The target is a carrier domain-containing protein, and the sequence shown may be a single domain of it. The binder is a nanobody of 126 residues.

Target sequence: MNISQEVLRVVDEVLSLNGRSATFTRDTPLLGAIPELDSMAVVTLITTLEEQFGLVVDDDDIDGSTFATVGSLTDFVSSKLAT

Starting nanobody: DVQLVESGGGLVQAGGSLRLSCAASGFTSSRSVLYWGRQAPGKGREWVSGISASGRYKAYASSVKGRFTISRDNAKNTLYLQMNNLKPEDTALYYCVKKQRVYNPSTGTYTHEKYWGQGTQVTVSS

Folding the sequences together gives this model.
């Protein structure tokens, strides 16, 4: 399983990027930088990540840095899978 | 077909409370996002609050944060909105929305489809 590739596929799907995620790197900013990523998109993204990776995510797991970049989101998913 | 039916609206004085319900029927999945939207007369639709499929992640519009509480009962396929300290500007038709992830085996891709309720009217008098 390539966690970063799967996270990017989910981001592309949820935000309807039509493959634009192919240019993304770990440093690519997300929240505040991509207009498609609004509050509803965050809820959808979390739900889709839960389904894709078999995770449970609640309010206490999320802070202001979680969706800052592709890298921070990927690290969050990796951390949840390690536990 | 998915059907969403809202209830619990009514006339209430400012400062009052209401609890809205949204019952989902038809083909549904517990792995869907549910949210509340509203539309005041002569205005566009406004997102109010959303909840993840697990029910453990919740988000609110800034105008209602601290006053409204979203919840869901996945066993009953029902979405709730507890509205406290209501204000005249909360007057609107409140509707629930289901966002469902749908797999297309022909393309090997997922899409997210929306289903809408008819809404329940909330009127807050001053």
């Amino acid at each position: 399983m390539n966690i970063s590739q799967e996270v990017l596929r989910v981001v592309d799907e949820v935000l309807s990027l039509n493959g634009r995620s192919a240019t993304f790197t770990r440093d690519t900013p997300l929240l505040g930088a991509i207009p498609e990523l609004d509050s509803m998109a965050v809820v959808t993204l979390i739900t889709t990540l839960e389904e894709q990776f078999g995770l449970v995510v609640d309010d206490d797991d999320i802070d202001g840095s979680t969706f800052a970049t592709v890298g921070s989101l990927t690290d969050f998913v990796s951390s949840k899978l390690a536990t | 077909d998915v059907q969403l039916v809202e209830s619990g609206g009514g006339l209430v004085q400012a400062g009052g409370s209401l609890r809205l319900s949204c019952a989902a029927s038809g083909f549904t999945s517990s792995r869907s996002v549910l949210y509340w939207g509203r539309q005041a007369p002569g205005k566009g639709r406004e997102w109010v609050s959303g909840i993840s499929a697990s029910g453990r992640y919740k988000a609110y519009a800034s105008s209602v944060k601290g006053r409204f509480t979203i919840s869901r009962d996945n066993a009953k396929n029902t979405l709730y909105l507890q509205m406290n300290n209501l204000k005249p500007e909360d007057t609107a038709l409140y509707y629930c929305v289901k966002k469902q992830r749908v797999y297309n085996p022909s393309t090997g891709t997922y899409t997210h489809e929306k289903y809408w309720g008819q809404g329940t009217q909330v009127t807050v008098s001053s």

The site is largely helical. It includes the target's nonpolar Met40, Val43 and Ile46, its Thr44 and Thr47, and the acidic Glu13, Glu50, Glu51 and Asp59, with Val56, Asp58 and Ile62 in loops. Residues are numbered sequentially along each chain, not by an antibody scheme.

All structures and outcomes here come from computed models of the interface, not from measurement. Each round mutates the binder and compares the result with the parent sequence, the best design up to that point.

Would swapping the starting nanobody for the Ser54Leu variant improve binding?

Prediction: Yes, an improvement. In CDR2, Ser54 hydrogen-bonds to the target's Glu50. Leucine gives up that bond but rests against both Glu50 and Val56, suggesting that nonpolar contact is worth more here than a small polar link. This variant becomes the parent sequence.

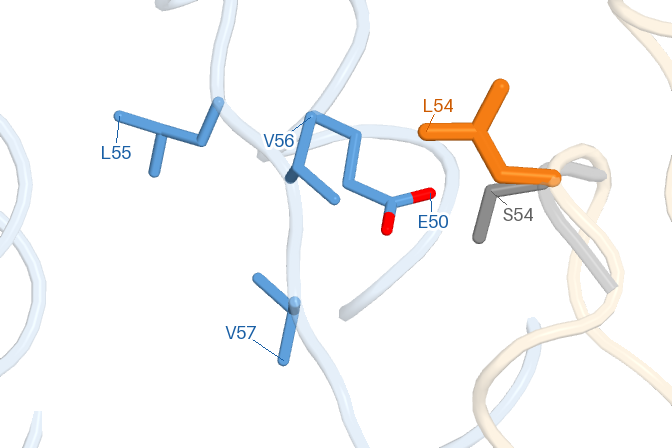
Ser54Leu beside target Glu50 and Val56, with the old side chain gray, the new one orange and target residues blue. Throughout, dashed lines are the polar contacts of just the one model drawn; some don't hold up in repeat predictions, and the text doesn't count them.

If you tried Arg31Gly/Arg56Tyr/Tyr57Phe/Tyr110Met, what would you anticipate?

Prediction: A steep decline, and the nanobody docks differently. Binder positions 56 and 57 leave the region around target Asp58, Asp59 and Ile62 for Glu51, while position 110 moves from Glu13 to Asp59 and Ile62. Both replaced arginines had formed salt bridges with this acidic surface, but no one mutation can be singled out.

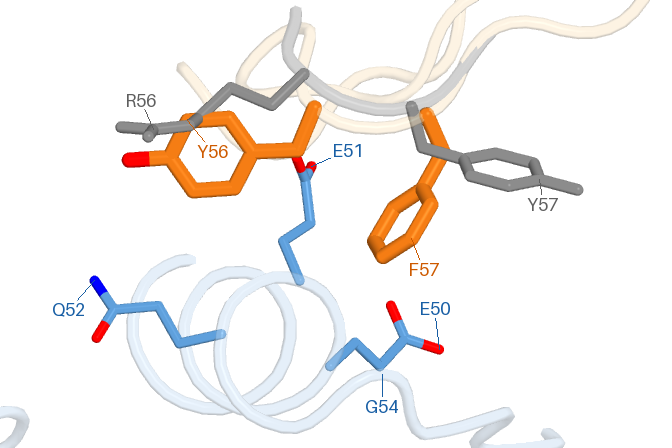
Tyr57Phe and Arg56Tyr near target Glu50, Glu51 and Gln52, with the old binder laid onto the new pose.

How would you describe the impact of Tyr35Val/Ser52Gly/Ala59Thr/Arg101Lys?

Prediction: Strongly negative, most likely; no reliable binding arrangement emerges. In the parent sequence, Tyr35 lies against target Met40, and Arg101 in CDR3 pairs with Glu13 and Glu51, while binder Ser52 and Ala59 make little contact. Lysine keeps the charge but lacks arginine's broad hydrogen-bonding tip, one possible cause among several.

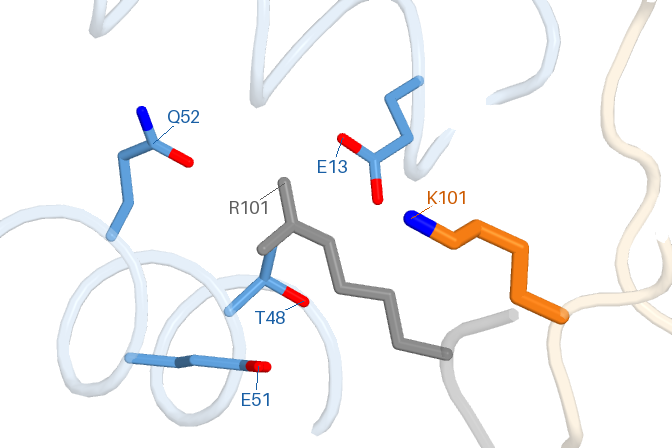
Arg101Lys laid onto the earlier pose, near target Glu13, Glu51 and Gln52.

What consequence does Arg101Tyr have for binding?

Prediction: Binding becomes much weaker, and the model cannot place the nanobody with confidence. Besides its two salt bridges, Arg101 touches target Thr48 and hydrogen-bonds to Gln52. A neutral ring cannot balance the glutamates' charge, which probably explains why this one mutation costs so much.

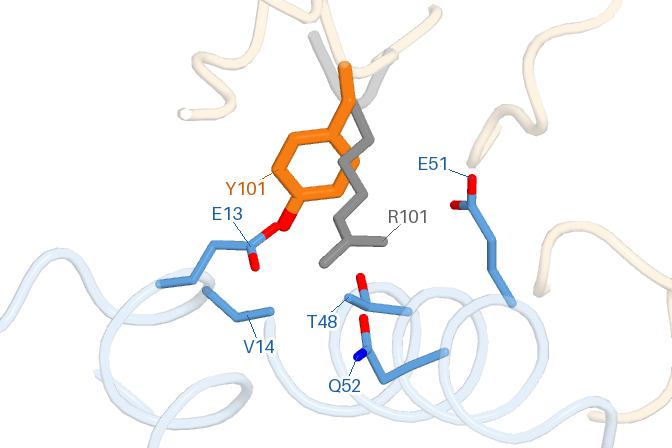
Arg101Tyr laid onto the earlier pose, near target Glu13, Thr48, Glu51 and Gln52.

Would the Lys99Ile variant be an improvement on the parent sequence?

Prediction: No, it's a lateral change. Lys99 in CDR3 hydrogen-bonds to target Thr44, which isoleucine only grazes. The bond appears dispensable, and the parent sequence stays.

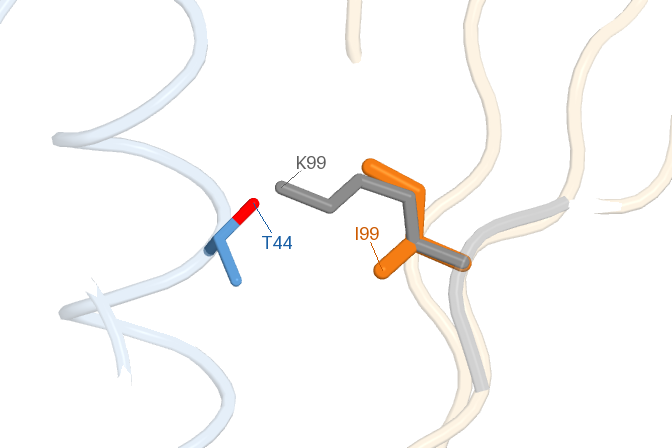
Lys99Ile beside target Thr44.

What outcome would you expect from Tyr57Ile?

Prediction: Essentially no change, so it is not kept. Tyr57 in CDR2 spreads over target Val42, Val43, Ile46, Asp59 and Ile62, whereas isoleucine retains only Asp59. Binder Arg56 also loses its backbone bond to Asp59. The contacts do not explain why so much loss is tolerated.

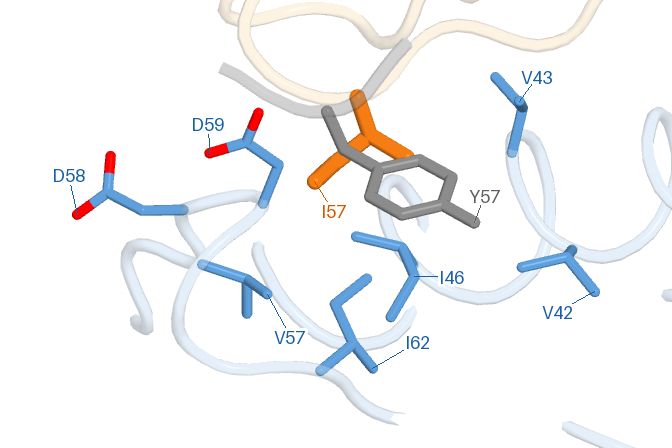
Tyr57Ile among target Val42, Val43, Ile46, Asp59 and Ile62.

What is the likely impact of Arg31His/Gly50Asp/Tyr57Arg/Arg101Lys?

Prediction: Very negative, with no dependable model of the complex. The mutations remove Arg31's salt bridge to target Glu51 and replace Arg101 again. They also put charges at binder positions 50 and 57, which face nonpolar residues such as target Val43. Any of these could contribute.

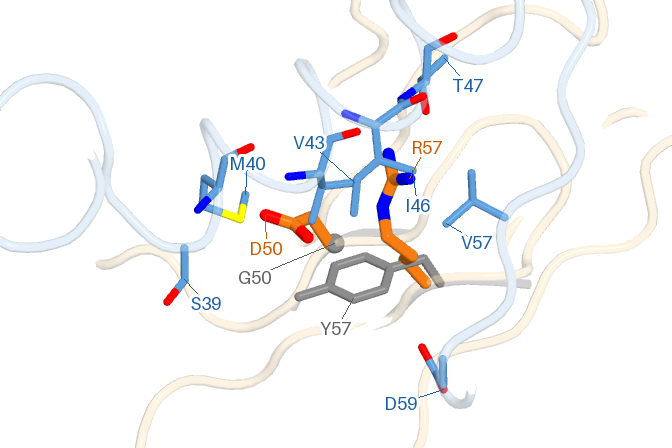
Tyr57Arg and Gly50Asp laid onto the earlier pose, near target Met40, Val43, Ile46 and Asp59.

What does Tyr57Leu/Arg101Tyr do to binding?

Prediction: Binding becomes far weaker, again without a trustworthy docking. Leucine keeps position 57 nonpolar, but tyrosine removes the charge facing target Glu13 and Glu51. Arg101Tyr has this effect alone, so the leucine evidently does not rescue it.

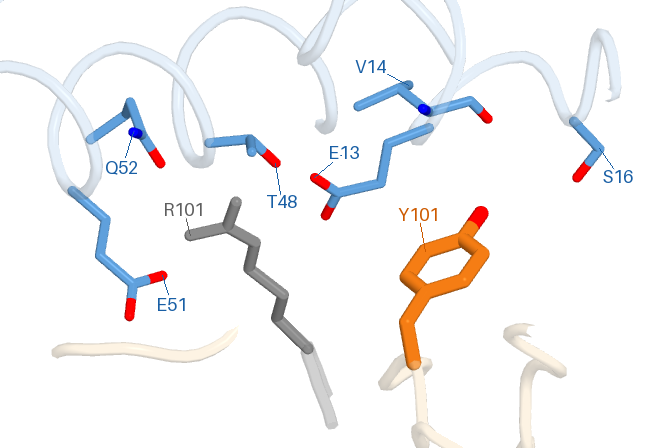
Arg101Tyr laid onto the earlier pose, beside target Glu13, Val14, Glu51 and Gln52.

Would swapping the parent sequence for Val33Pro/Ser52Thr improve binding?

Prediction: Yes, an improvement. Ser52 hardly reaches the target, but threonine, with one extra methyl group, meets Val43 and Ile46. In CDR1, proline keeps only Thr47 of valine's three partners, target Val43, Thr44 and Thr47. Binder Tyr35 gains contact with Val43, while Arg31 loses its salt bridge. A snugger fit on the helix may be responsible, though the credit cannot be divided. Both mutations carry forward.

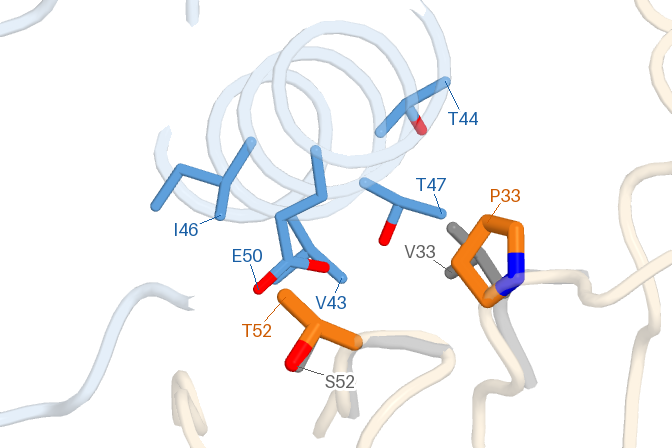
Val33Pro and Ser52Thr against target Val43, Thr44, Ile46 and Thr47.

If you tried Thr52Met, what would you anticipate?

Prediction: A large decline. Methionine still touches target Ile46 but no longer Val43. Nearby, binder Ala53 loses its backbone hydrogen bond to Thr47, and Leu54 comes off Glu50. The longer side chain seems to pry this part of CDR2 away from the helix.

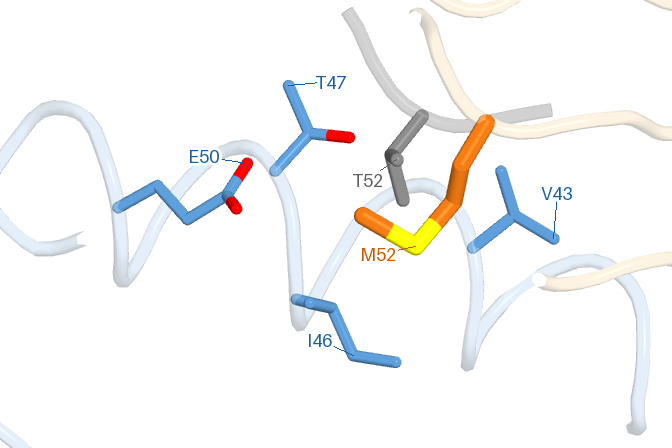
Thr52Met near target Val43, Ile46, Thr47 and Glu50.

How would you describe the impact of Tyr35His/Ala53Gly/Tyr57Phe/Lys99Ile?

Prediction: Positive, most likely. His35 keeps tyrosine's contacts with target Met40 and Val43 but drops its hydrogen bonds to Thr44. Gly53 preserves the backbone bond to Thr47, and Phe57 stays on Ile46 and Ile62. Ile99 trades Thr44 for Met40, where binder Val97 joins it. Binder Lys58 gains a salt bridge to Asp59, while Arg101 loses the one to Glu51.

Lys99Ile makes no difference alone in an earlier background, so any benefit from surrounding Met40 with nonpolar groups may depend on the other mutations. All four enter the parent sequence.

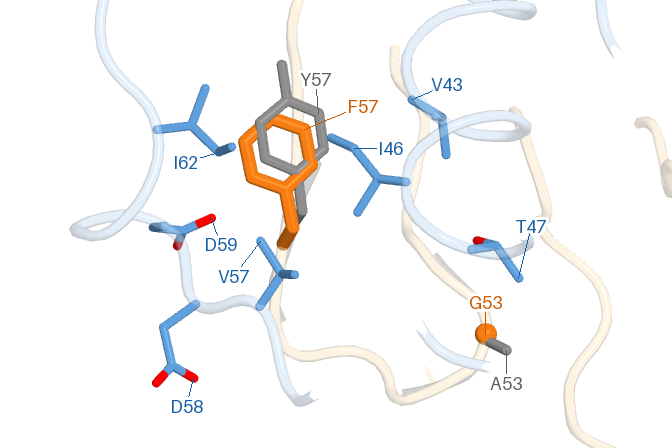
Tyr57Phe and Ala53Gly near target Ile46, Thr47 and Ile62.

What consequence does Thr52Ile have?

Prediction: Binding becomes much weaker. Isoleucine adds target Val43 and Thr47 to threonine's contact with Ile46. However, binder Gly53 loses its backbone bond to Thr47, and Leu54 leaves Glu50 and Val56. As with methionine, extra bulk appears to gain its place by displacing its neighbors.

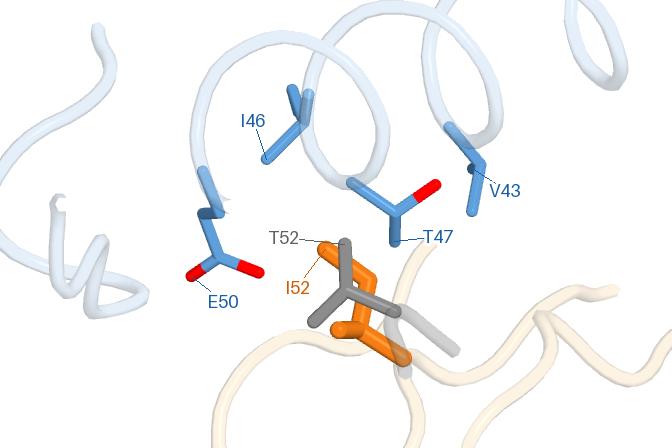
Thr52Ile near target Val43, Ile46, Thr47 and Glu50.

Would Pro33Gly/Gly50Thr/Arg56Trp/His112Leu improve on the parent sequence?

Prediction: No, a major setback, and the nanobody shifts on the target. Gly33 loses most of proline's contact with the helix, although Thr50 reaches target Val43. Trp56 hydrogen-bonds to Asp58 but cannot replace arginine's salt bridge. Leu112 abandons histidine's partners, Glu13, Val14 and Thr44, for Thr48. Several supports go together, so their separate costs are unknown.

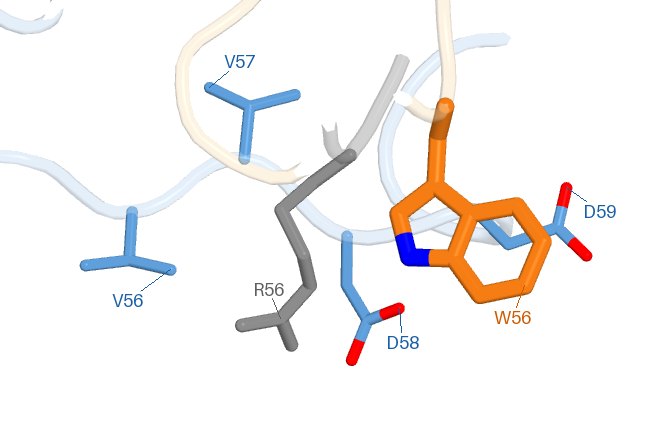
Arg56Trp beside target Val56, Asp58 and Asp59.

What would you expect if you tried Ile51Val/Thr52Gly?

Prediction: A decline. Binder position 51 makes little contact either way, while glycine at 52 gives up the packing against target Ile46. Binder Arg56 and Lys58 each lose an interaction with Asp59, though Phe57 gains contacts. Position 52 may now be underfilled, but the valine could also matter.

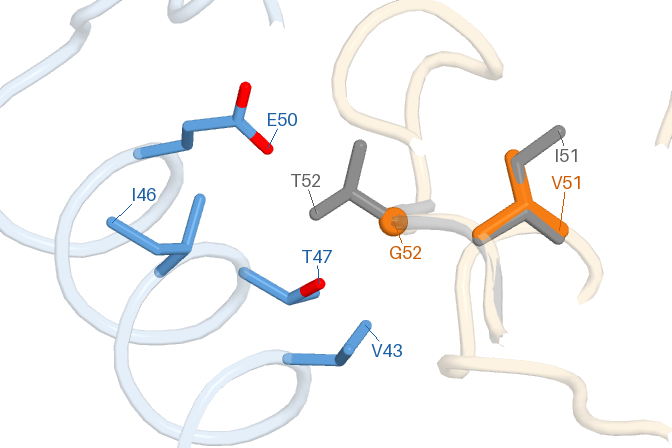
Thr52Gly and Ile51Val near target Val43, Ile46 and Thr47.

How would you rate the impact of His35Tyr?

Prediction: Negative, most likely. Tyrosine keeps the contacts with target Met40 and Val43 and adds hydrogen bonds to Met40's backbone and to Thr44. Yet binder Val97 loses Met40, His112 loses Thr44, and Lys58 loses its salt bridge. The smaller histidine may leave its neighbors more room. This reversal isolates a preference for His35 in the present background.

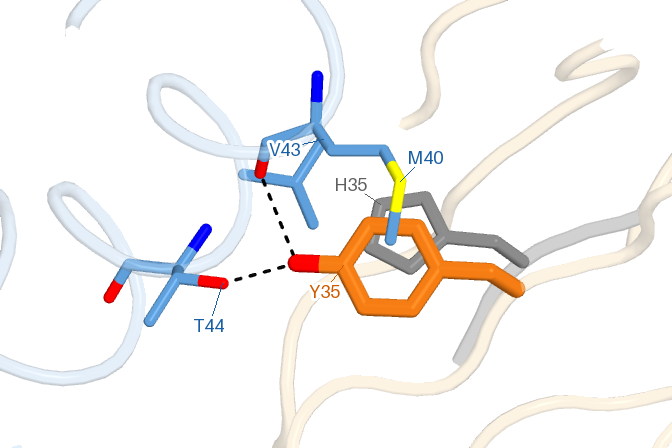
His35Tyr against target Met40, Val43 and Thr44.

What does His35Tyr/Leu54Ser/Arg56Gly/Lys58Thr do to binding?

Prediction: Binding becomes weaker. Tyr35 again forms its hydrogen bonds as binder Val97 and His112 lose contacts. Ser54 exchanges packing for a hydrogen bond to target Glu50. Gly56 and Thr58 give up salt bridges to Asp58 and Asp59 but retain their backbone bonds to Asp59, which may limit the damage.

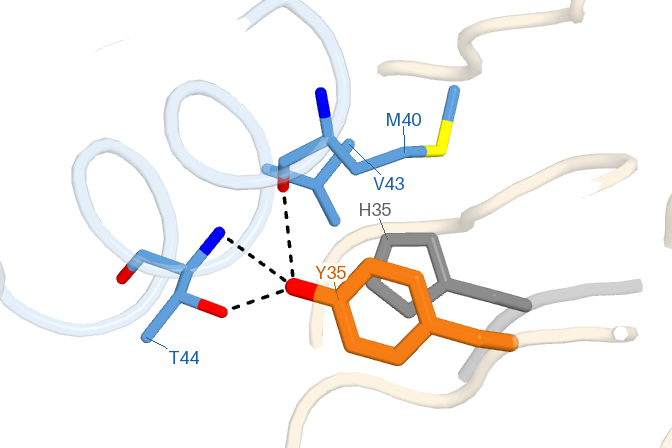
His35Tyr, from the combined variant, beside target Met40, Val43 and Thr44.

Would swapping the parent sequence for Gly53Tyr improve binding?

Prediction: No, it's a lateral change, and glycine stays. The hydrogen bond to target Thr47 comes from the backbone, so it survives, and the ring finds no new partner. Binder Lys58 loses its salt bridge to Asp59 at no apparent cost.

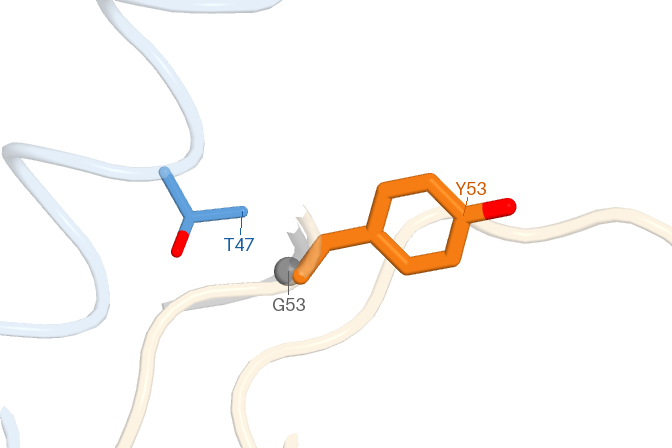
Gly53Tyr beside target Thr47.

If you tried Arg31Lys/His35Tyr/Thr52Ser/Leu54Ser, what would you anticipate?

Prediction: A sharp decline. Position 31 stays at the fringe of the interface. Tyr35 makes its hydrogen bonds while binder Val97 loses target Met40, Ser52 withdraws from Ile46, and Ser54 releases Val56. Three of these mutations undo parts of earlier gains, and their costs plausibly add up.

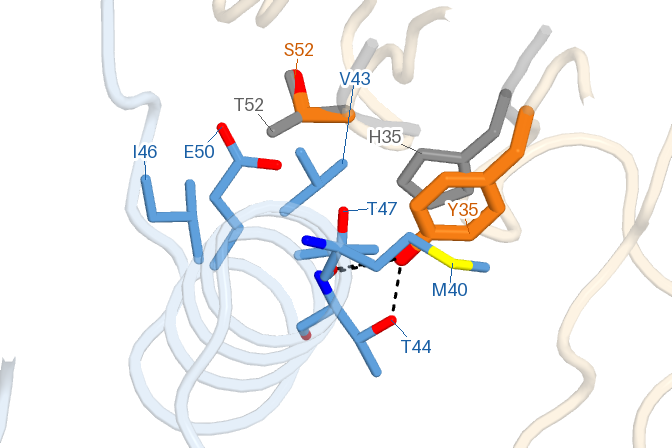
His35Tyr and Thr52Ser near target Met40, Val43, Thr44 and Ile46.

How would you describe the impact of Arg31Leu/Gly50Thr/Leu54Ile/Arg56Trp?

Prediction: Strongly negative, most likely, with no credible docking to inspect. Binder Arg31 and Gly50 contribute little direct contact in the parent sequence, but Leu54 and Arg56 both lie against target Val56, and Arg56 pairs with Asp58. Losing positive charge while reshaping CDR2 may be too much, though the cause is unresolved.

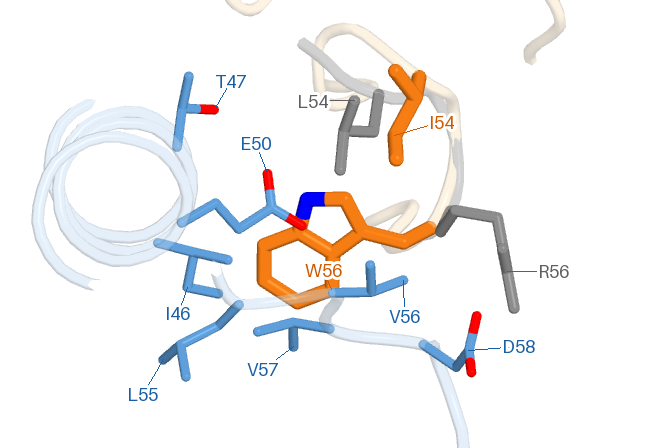
Arg56Trp and Leu54Ile laid onto the earlier pose, near target Glu50, Val56 and Asp58.

The best design overall carries Val33Pro/Tyr35His/Ser52Thr/Ala53Gly/Ser54Leu/Tyr57Phe/Lys99Ile. It is predicted to bind far better than the starting nanobody, and its interface is modelled with confidence.

Final nanobody: DVQLVESGGGLVQAGGSLRLSCAASGFTSSRSPLHWGRQAPGKGREWVSGITGLGRFKAYASSVKGRFTISRDNAKNTLYLQMNNLKPEDTALYYCVKIQRVYNPSTGTYTHEKYWGQGTQVTVSS

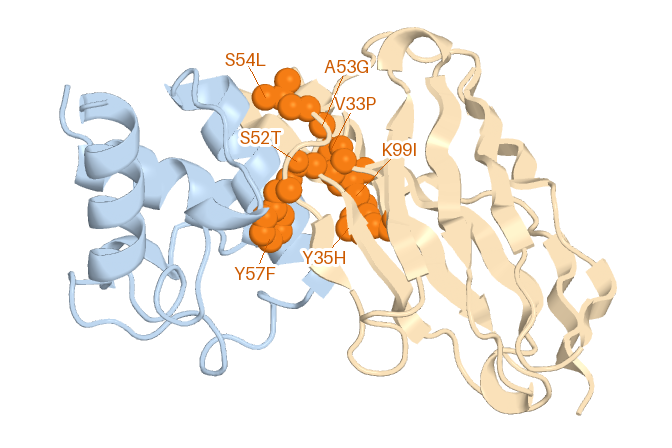
The whole final complex, with the target pale blue, the binder pale orange and side chains that differ from the start as orange spheres.

What does this target want from a binder?

The predictions favor a closely fitted, mostly nonpolar center flanked by positive charge. Binder His35, Trp47, Val97 and Ile99 gather around target Met40, while Pro33 lies on Val43, Thr44 and Thr47. In CDR2, they favor a compact threonine at 52 against Ile46 and leucine at 54 against Glu50 and Val56. Phe57 covers Ile46 and Ile62, though that position has some latitude, as does 53, which binds through its backbone.

At the edges, the models favor keeping Arg101 opposite target Glu13, alongside binder Tyr110 and His112. Arg56 opposite Asp58 also looks worth keeping, although it is only ever replaced in combinations. They argue against replacing Arg101, enlarging position 52 to methionine or isoleucine, and pursuing side-chain hydrogen bonds at 35 or 54 at the expense of packing.